The target was a DUF3969 family protein from Pseudomonadota.

Target sequence: MTRLNYSISDKQTSKFISLLTLGVLTALDKNLISIDEAEGFVFKPYLAKFLEQIDSDEKLIEIINLGCELEDVECLIPEQLQASIEELIQKTITVISQNEDFDRLIDKEINIVDD

Starting nanobody (VHH) sequence, numbered sequentially along the chain: QVQLVESGGGLVQAGGSLRLSCAASGFRNFLLLVAWFRRAPGKEREFVAYIYGSGGSIEYTDSVKGRFTISRDHAKNTVSLQMNSLRPEDTAVYYCAKLIGFTTVSLEYWGQGTRVTVSA

Here is the predicted structure of the unmutated complex.
């Protein structure tokens, strides 16, 4: 089985996760993926806990935690789901724009691993 | 289906302790924003404590500070309220509520409540 590896250092993690999160939220906003897939990929309590452990940006941690609530919004008050996704998009844009000193994501190589 | 179930209420003498638990089922993720409220007989429901976020930001109403402790177990998807040095005025039905943390959502989901009676 072939896999792709993309190695991110601990000091690059906040920017990587922020950009990934914005991409996932945009895909949700455009109905390209479901909330179930977003929760299987980025909106996981484990990721929020990991970001806390590395002292990542508190606003990014909040965004991941709120993303974990999207399934509850969909189930309990689905008419407000779109506005919730838009709120997360704006928060994520703000995190990225206000943290110019996030380490840049340059000189990264994708590794292909065969098992 | 989504459900919140409180437990741990009962009868206790003044100065005693009880531990309340709020268990969530039907939610896929952990309880990010949970609050405890209480309603004494003939009175309005009042705020007791909340816990928010994976880092656990906590607030208490003044009358319970130093006596009550709210905590969360992510693995069990539960929130607990440890109540020490109980007083007769703590007698109430205690409710847990799951709140949604988005500013765009006005939804509160409530449990059925657990009765706490503190005798003199």
């Amino acid at each position: 089985m072939t896999r792709l590896n993309y190695s991110i250092s601990d000091k690059q993690t906040s920017k990587f996760i922020s950009l990934l999160t914005l991409g996932v939220l945009t895909a949700l906003d455009k109905n390209l993926i479901s909330i179930d897939e977003a929760e299987g990929f980025v909106f996981k309590p484990y990721l929020a806990k990991f970001l806390e452990q590395i002292d990542s940006d508190e606003k990014l941690i909040e965004i991941i935690n709120l993303g974990c609530e999207l399934e509850d919004v969909e189930c309990l008050i689905p008419e407000q789901l779109q506005a919730s996704i838009e709120e997360l998009i704006q928060k994520t844009i703000t995190v990225i724009s206000q943290n110019e000193d996030f380490d840049r994501l340059i000189d990264k190589e994708i590794n292909i691993v065969d098992d | 289906q989504v459900q919140l179930v409180e437990s741990g209420g009962g009868l206790v003498q003044a100065g005693g302790s009880l531990r309340l638990s709020c268990a969530a089922s039907g939610f896929r993720n952990f309880l990010l924003l949970v609050a405890w409220f209480r309603r004494a007989p003939g009175k309005e429901r009042e705020f007791v404590a909340y816990i928010y976020g994976s880092g656990g930001s906590i607030e208490y109403t003044d009358s319970v500070k130093g006596r009550f402790t709210i905590s969360r177990d992510h693995a069990k998807n539960t929130v607990s309220l440890q109540m020490n040095s109980l007083r007769p005025e703590d007698t109430a039905v205690y409710y847990c509520a799951k709140l949604i943390g988005f500013t765009t959502v006005s939804l509160e989901y409530w449990g059925q409540g657990t009765r706490v009676t503190v005798s003199a």

All structures and binding outcomes were computed predictions, with no experimental measurements behind them.

The first step made the binder substitutions F27K/I100L, and predicted affinity stayed about level with the starting design. In CDR1, F27 had rested against target D72 and L76, whereas K27 formed a salt bridge with target E71 and binder F30 took over the vacated contacts. In CDR3, L100 settled against target E69 and V73. Losses elsewhere, including binder N29's hydrogen bond, may have offset these gains. The starting design was kept.

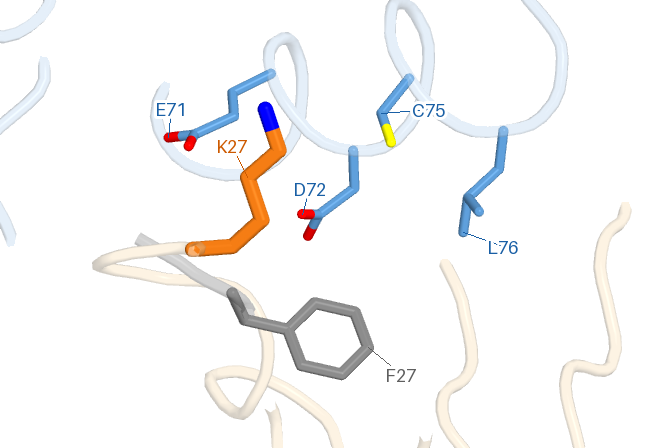
F27K is shown with the old side chain gray, the new one orange, and target E71, D72, C75 and L76 blue. Only one of the repeated predictions is pictured each time, with dashes for its possible hydrogen bonds; the discussion ignores those that don't recur across predictions.

The F30N/Y52V/T103L form of the binder was predicted to grip less tightly than the starting design. It could not be placed reliably on the target. Binder F30 and Y52 had made little contact, but T103 had hydrogen-bonded to target E87 through its hydroxyl, which leucine lacks. That loss was one possible cause.

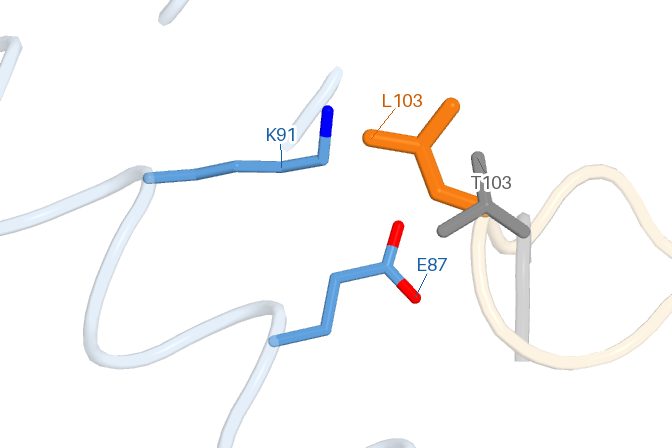
T103L is shown beside target E87 and K91.

The N29S/T103E variant, modelled with the target, seemed no different in binding strength. Binder S29 exchanged a hydrogen bond to the target C68 backbone for bonds to E71 and D72. Binder E103 gained a salt bridge with target K91 but lay near the like-charged E87, so attraction and repulsion may have cancelled. Neither substitution was kept.

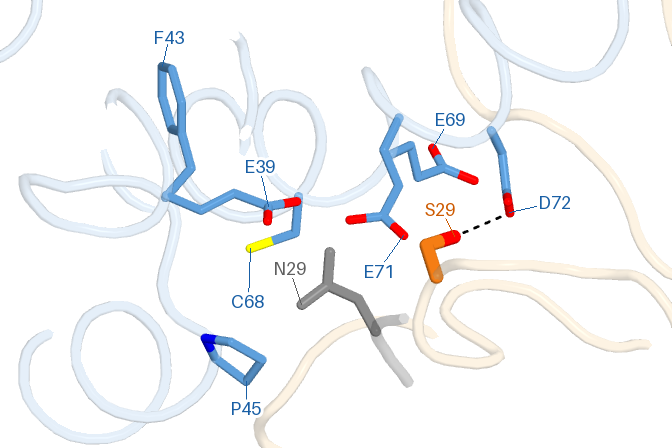
N29S is shown among target residues including C68, E71 and D72.

With K98H/L107Y, predicted affinity diminished versus the starting design. Binder K98 had paired with target E69, and binder L107 had touched target I77. No dependable model of the new complex emerged, although a shorter, mostly neutral histidine would be unlikely to preserve the salt bridge.

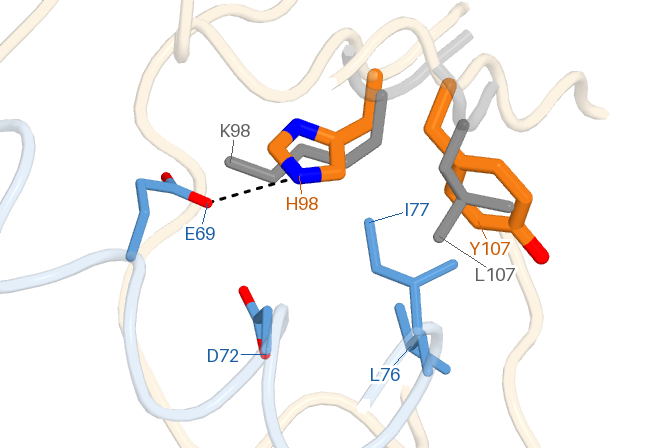
K98H and L107Y are shown with target E69, D72, L76 and I77.

The R28H/S54Y form was predicted to grip more tightly and became the best design so far. In CDR2, S54 had offered only a hydrogen bond to target N65. Y54 bonded to that residue through its backbone and spread its ring across target P45, A48, K49 and C68, probably burying more nonpolar surface. Binder H28 gave up arginine's salt bridge with target E39 but hydrogen-bonded to E71 and D72. Either substitution could have supplied the gain.

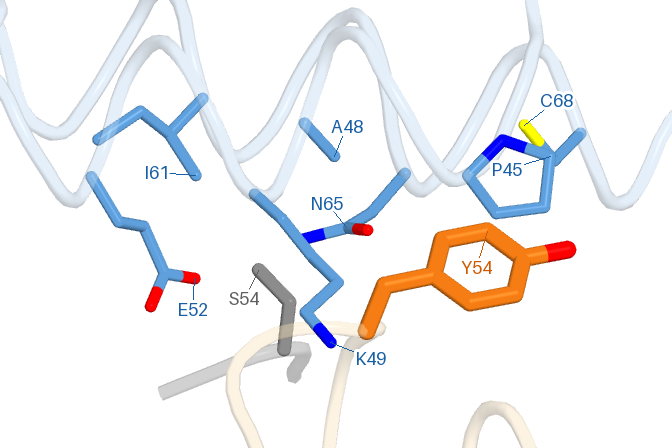
S54Y is shown among target residues including P45, A48, K49, N65 and C68.

The modelled H28R/Y54G variant appeared to bind more weakly than the best design so far. Binder G54 retained the backbone bond to target N65 but lost all the ring's packing. Binder R28 packed less against target D72, and its new salt bridge with E71 apparently did not compensate.

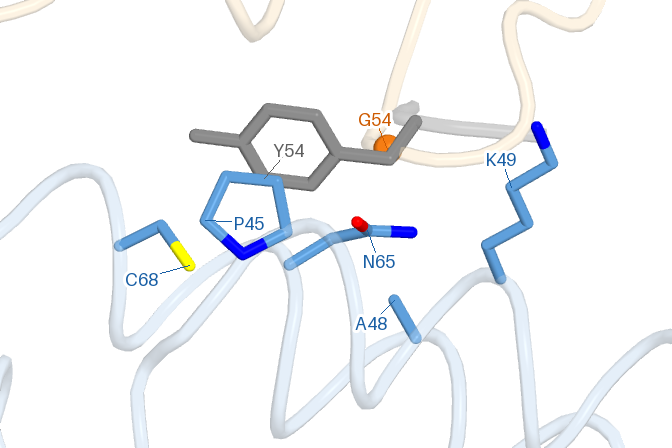
Y54G is shown with target P45, A48, K49, N65 and C68.

With L33H/T103E/L107Y, predicted affinity improved over the best design so far, and all three were carried forward. Where binder L33 had only grazed target E69, H33 hydrogen-bonded to it and also touched N65. Binder E103 again paired with target K91, and binder Y107 reached target Q80 as well as I77. A polar partner for E69 plausibly helped, but its contribution was not isolated.

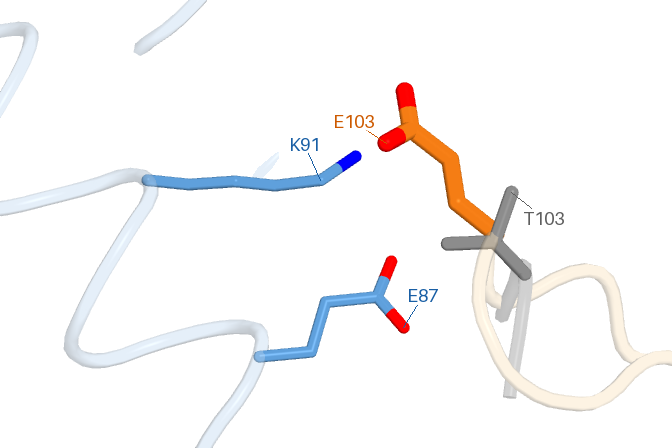
T103E is shown beside target E87 and K91.

The F27N/H28I form was computed to hold the target less tightly than the best design so far. Binder N27 lost the phenyl ring's packing against target D72 and L76, while binder I28 kept none of histidine's contacts with target E71, D72 and C75. This loosening of CDR1 seemed to outweigh a new salt bridge from binder K98 to target D72.

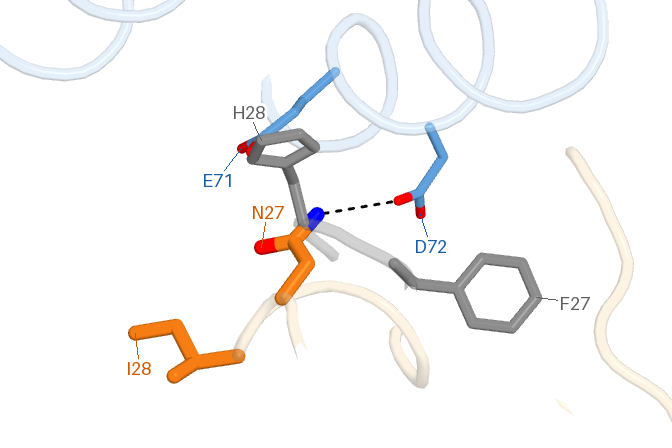
F27N and H28I are shown near target E71 and D72, with the old binder laid onto the new pose.

The N29S/Y54S variant, as modelled, was a much weaker binder. S29 bonded to target D72 but no longer to the C68 backbone, and binder S54 kept only a hydrogen bond to target N65. Because N29S had been tolerated alongside T103E, the missing tyrosine packing was the likelier cause.

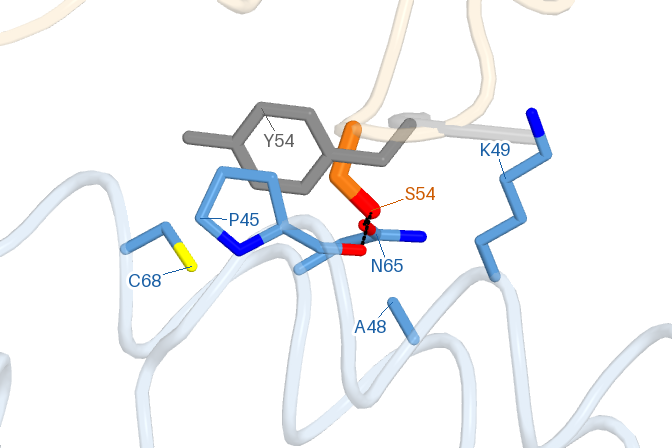
Y54S is shown with target P45, A48, K49, N65 and C68.

With G53N/G55L, predicted affinity fell below that of the best design so far. Both new side chains met target E52, and L55 also reached target Q53, while binder L32 lost touch with target C68. These contacts did not readily explain the decline; the loop may have needed glycine's backbone freedom.

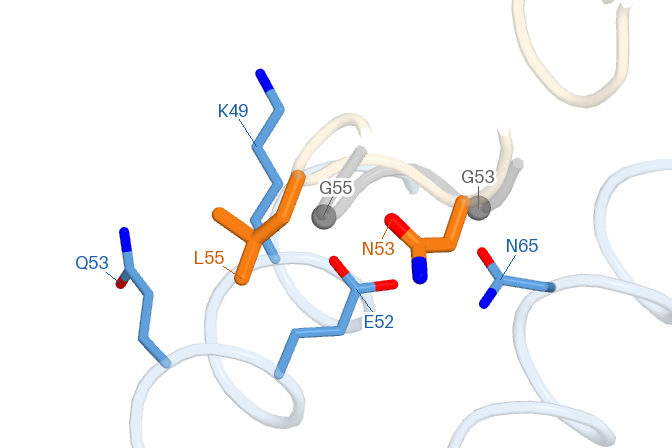
G53N and G55L are shown with target K49, E52, Q53 and N65.

The H33R/S106P form was predicted to grip more tightly and became the best design so far. Binder R33 replaced histidine's hydrogen bond to target E69 with a salt bridge and lay against L66, a good match for an acidic site with a nonpolar neighbor. Binder position 106 made no lasting contact before or after. Proline may nevertheless have stiffened CDR3, where I100, F102 and Y109 picked up contacts with target I77, L70 and L76, respectively.

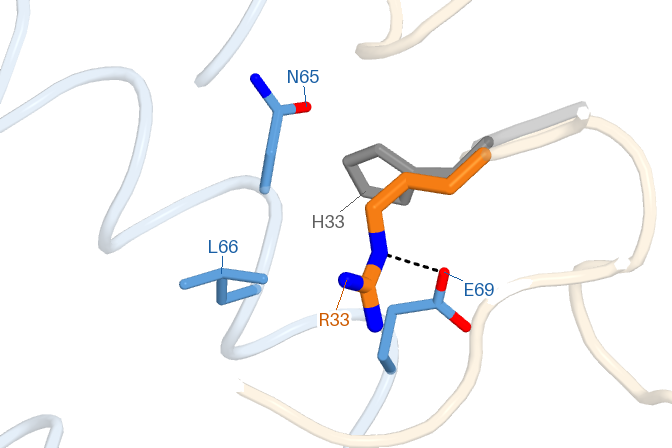
H33R is shown with target N65, L66 and E69.

The F27S/F102Q variant seemed a far weaker binder in modelling, and its position on the target was uncertain. Binder F102 had occupied a largely hydrophobic pocket involving target L66, L70, V73 and L88, and binder F27 had covered target L76. Polar replacements would be expected to suit both sites poorly.

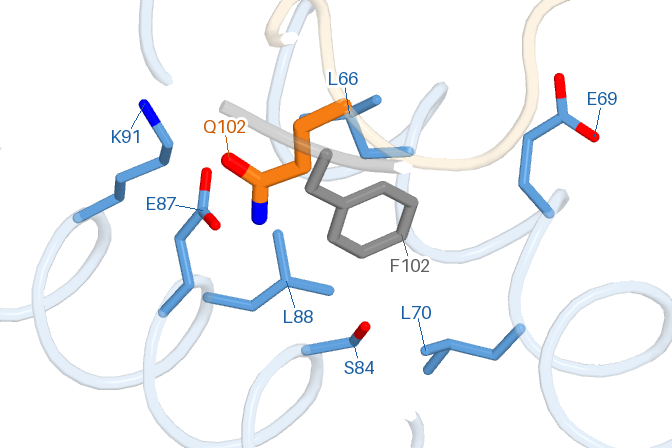
F102Q is shown near target L66, L70, S84 and L88, with the variant laid onto the earlier design's pose.

With Y54S/Y107L, computed affinity diminished versus the best design so far. Binder L107 still touched target I77, as tyrosine had. Binder S54 hydrogen-bonded to target N65 and reached P45 and K49 but lost A48 and C68, suggesting that serine covered too little of this patch.

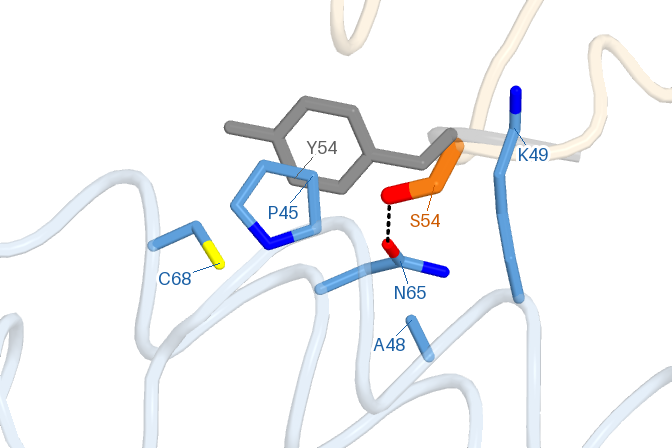
Y54S is shown beside target P45, A48, K49, N65 and C68.

The R33W/Y54V form was predicted to grip far less tightly. Binder W33 still lay against target L66 and E69 but had no charge for a salt bridge. Binder V54 retained target P45 and A48 while losing K49 and C68. Hydrophobic character alone apparently could not replace the original charge and reach.

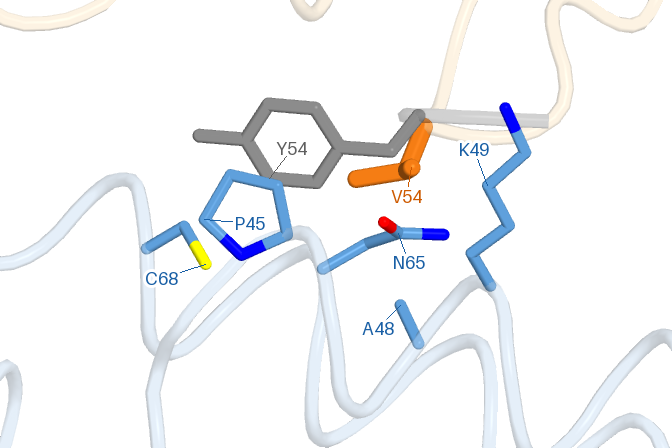
Y54V is shown with target P45, A48, K49, N65 and C68.

The modelled N29S/R33H/Y54S variant appeared to bind much more weakly. This time binder S29 preserved asparagine's hydrogen bonds, pointing to the other substitutions. Binder H33 reduced the salt bridge with target E69 to a hydrogen bond and lost L66, while binder S54 fell short of target K49 and C68.

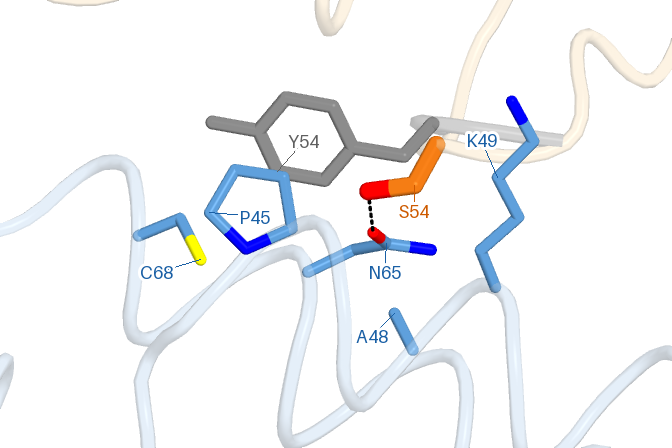
Y54S is shown near target P45, A48, K49, N65 and C68.

With R33Y/Y54V/F102Y, predicted affinity dropped far below that of the best design so far. Binder Y33 lost the salt bridge with target E69, and binder V54 lost target C68. Binder Y102 stayed in the pocket and hydrogen-bonded to the target L66 backbone but no longer touched E69 or L70. Any cost of its added hydroxyl could not be separated from the other losses.

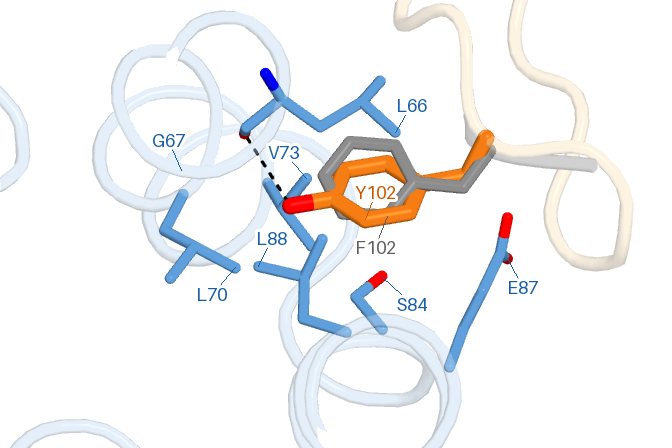
F102Y is shown among target residues including L66, L70, V73 and L88.

The L32D/E103Y form was computed to hold the target much less tightly. Binder L32 had nestled against target N65, C68 and E69, whereas D32 placed a negative charge beside E69. Binder Y103 touched target A83 but forfeited the K91 salt bridge and the backbone bond to E87. Both substitutions probably worsened the charge match.

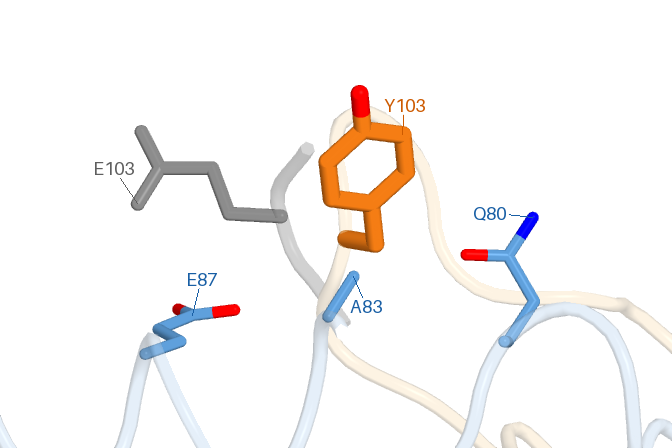
E103Y is shown with target Q80, A83 and E87, with the old binder laid onto the new pose.

The H28R/Y54S variant, modelled in complex, seemed weaker than the best design so far. Binder R28 formed a salt bridge with target E71 but lost histidine's packing against D72 and C75, and binder S54 lost target A48 and C68. Restoring these starting residues thus supported the earlier gain from replacing them together.

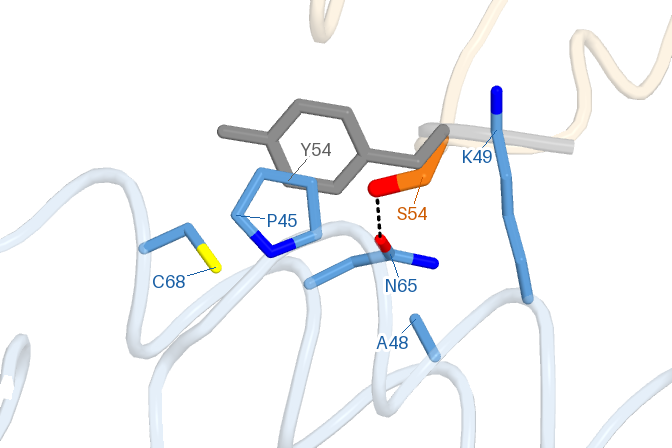
Y54S is shown alongside target P45, A48, K49, N65 and C68.

With G101N/F102Q, predicted affinity fell sharply versus the best design so far, and no trustworthy binding pose was obtained. Binder G101 had only skimmed target I77 and Q80, but asparagine there may have distorted the loop. Glutamine at binder position 102 again removed the ring that had filled the hydrophobic pocket.

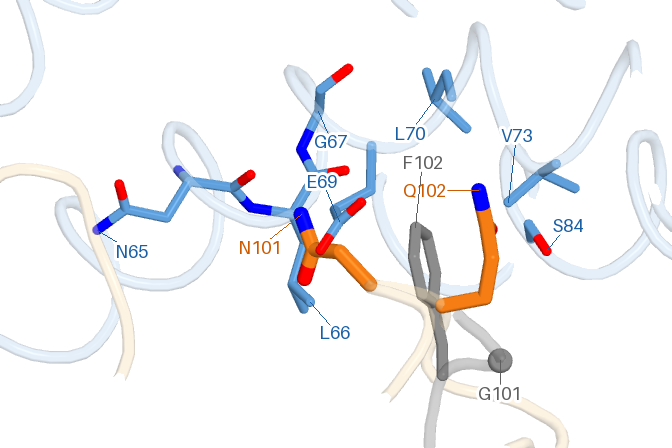
G101N and F102Q are shown near target L66, E69, L70 and V73, with the variant laid onto the earlier design's pose.

The best design overall carried R28H/L33R/S54Y/T103E/S106P/L107Y. It was predicted to bind far better than the starting design, with a confidently modelled interface.

Final sequence: QVQLVESGGGLVQAGGSLRLSCAASGFHNFLLRVAWFRRAPGKEREFVAYIYGYGGSIEYTDSVKGRFTISRDHAKNTVSLQMNSLRPEDTAVYYCAKLIGFETVPYEYWGQGTRVTVSA

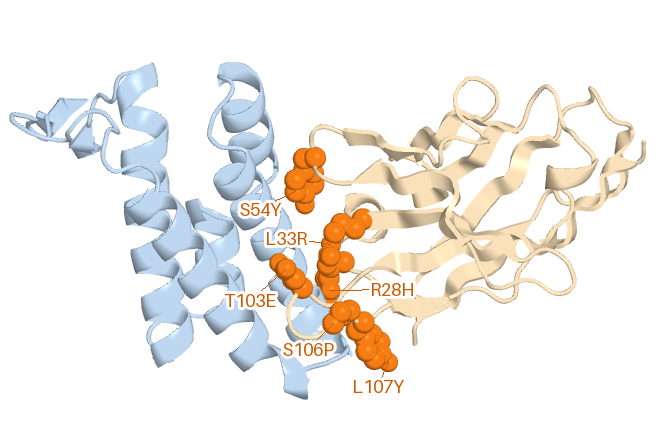
The whole final complex is shown with the target pale blue, the binder pale orange, and side chains that differ from the start as orange spheres.

Overall, the predictions favored a binder with two aromatic anchors: Y54 across target P45, A48, K49 and C68, and F102 in the pocket lined by target L66, L70, V73 and L88. Target E69 was best served by positive charges from binder R33 and K98, with nonpolar L32 alongside. Hydrogen-bonding residues at binder positions 28 and 29, here histidine and asparagine, suited target E71, D72 and the C68 backbone. Binder E103 and T104 engaged target K91 and E87, while binder F27, I100, Y107 and Y109 covered the hydrophobic surface around target V73, L76 and I77.

The predictions disfavored designs with small side chains at binder position 54, glutamine at 102, neutral replacements for R33 or K98, aspartate at 32, isoleucine at 28, or larger residues in place of G53 and G55. Because substitutions were always made in groups, these preferences at single positions remained inferences.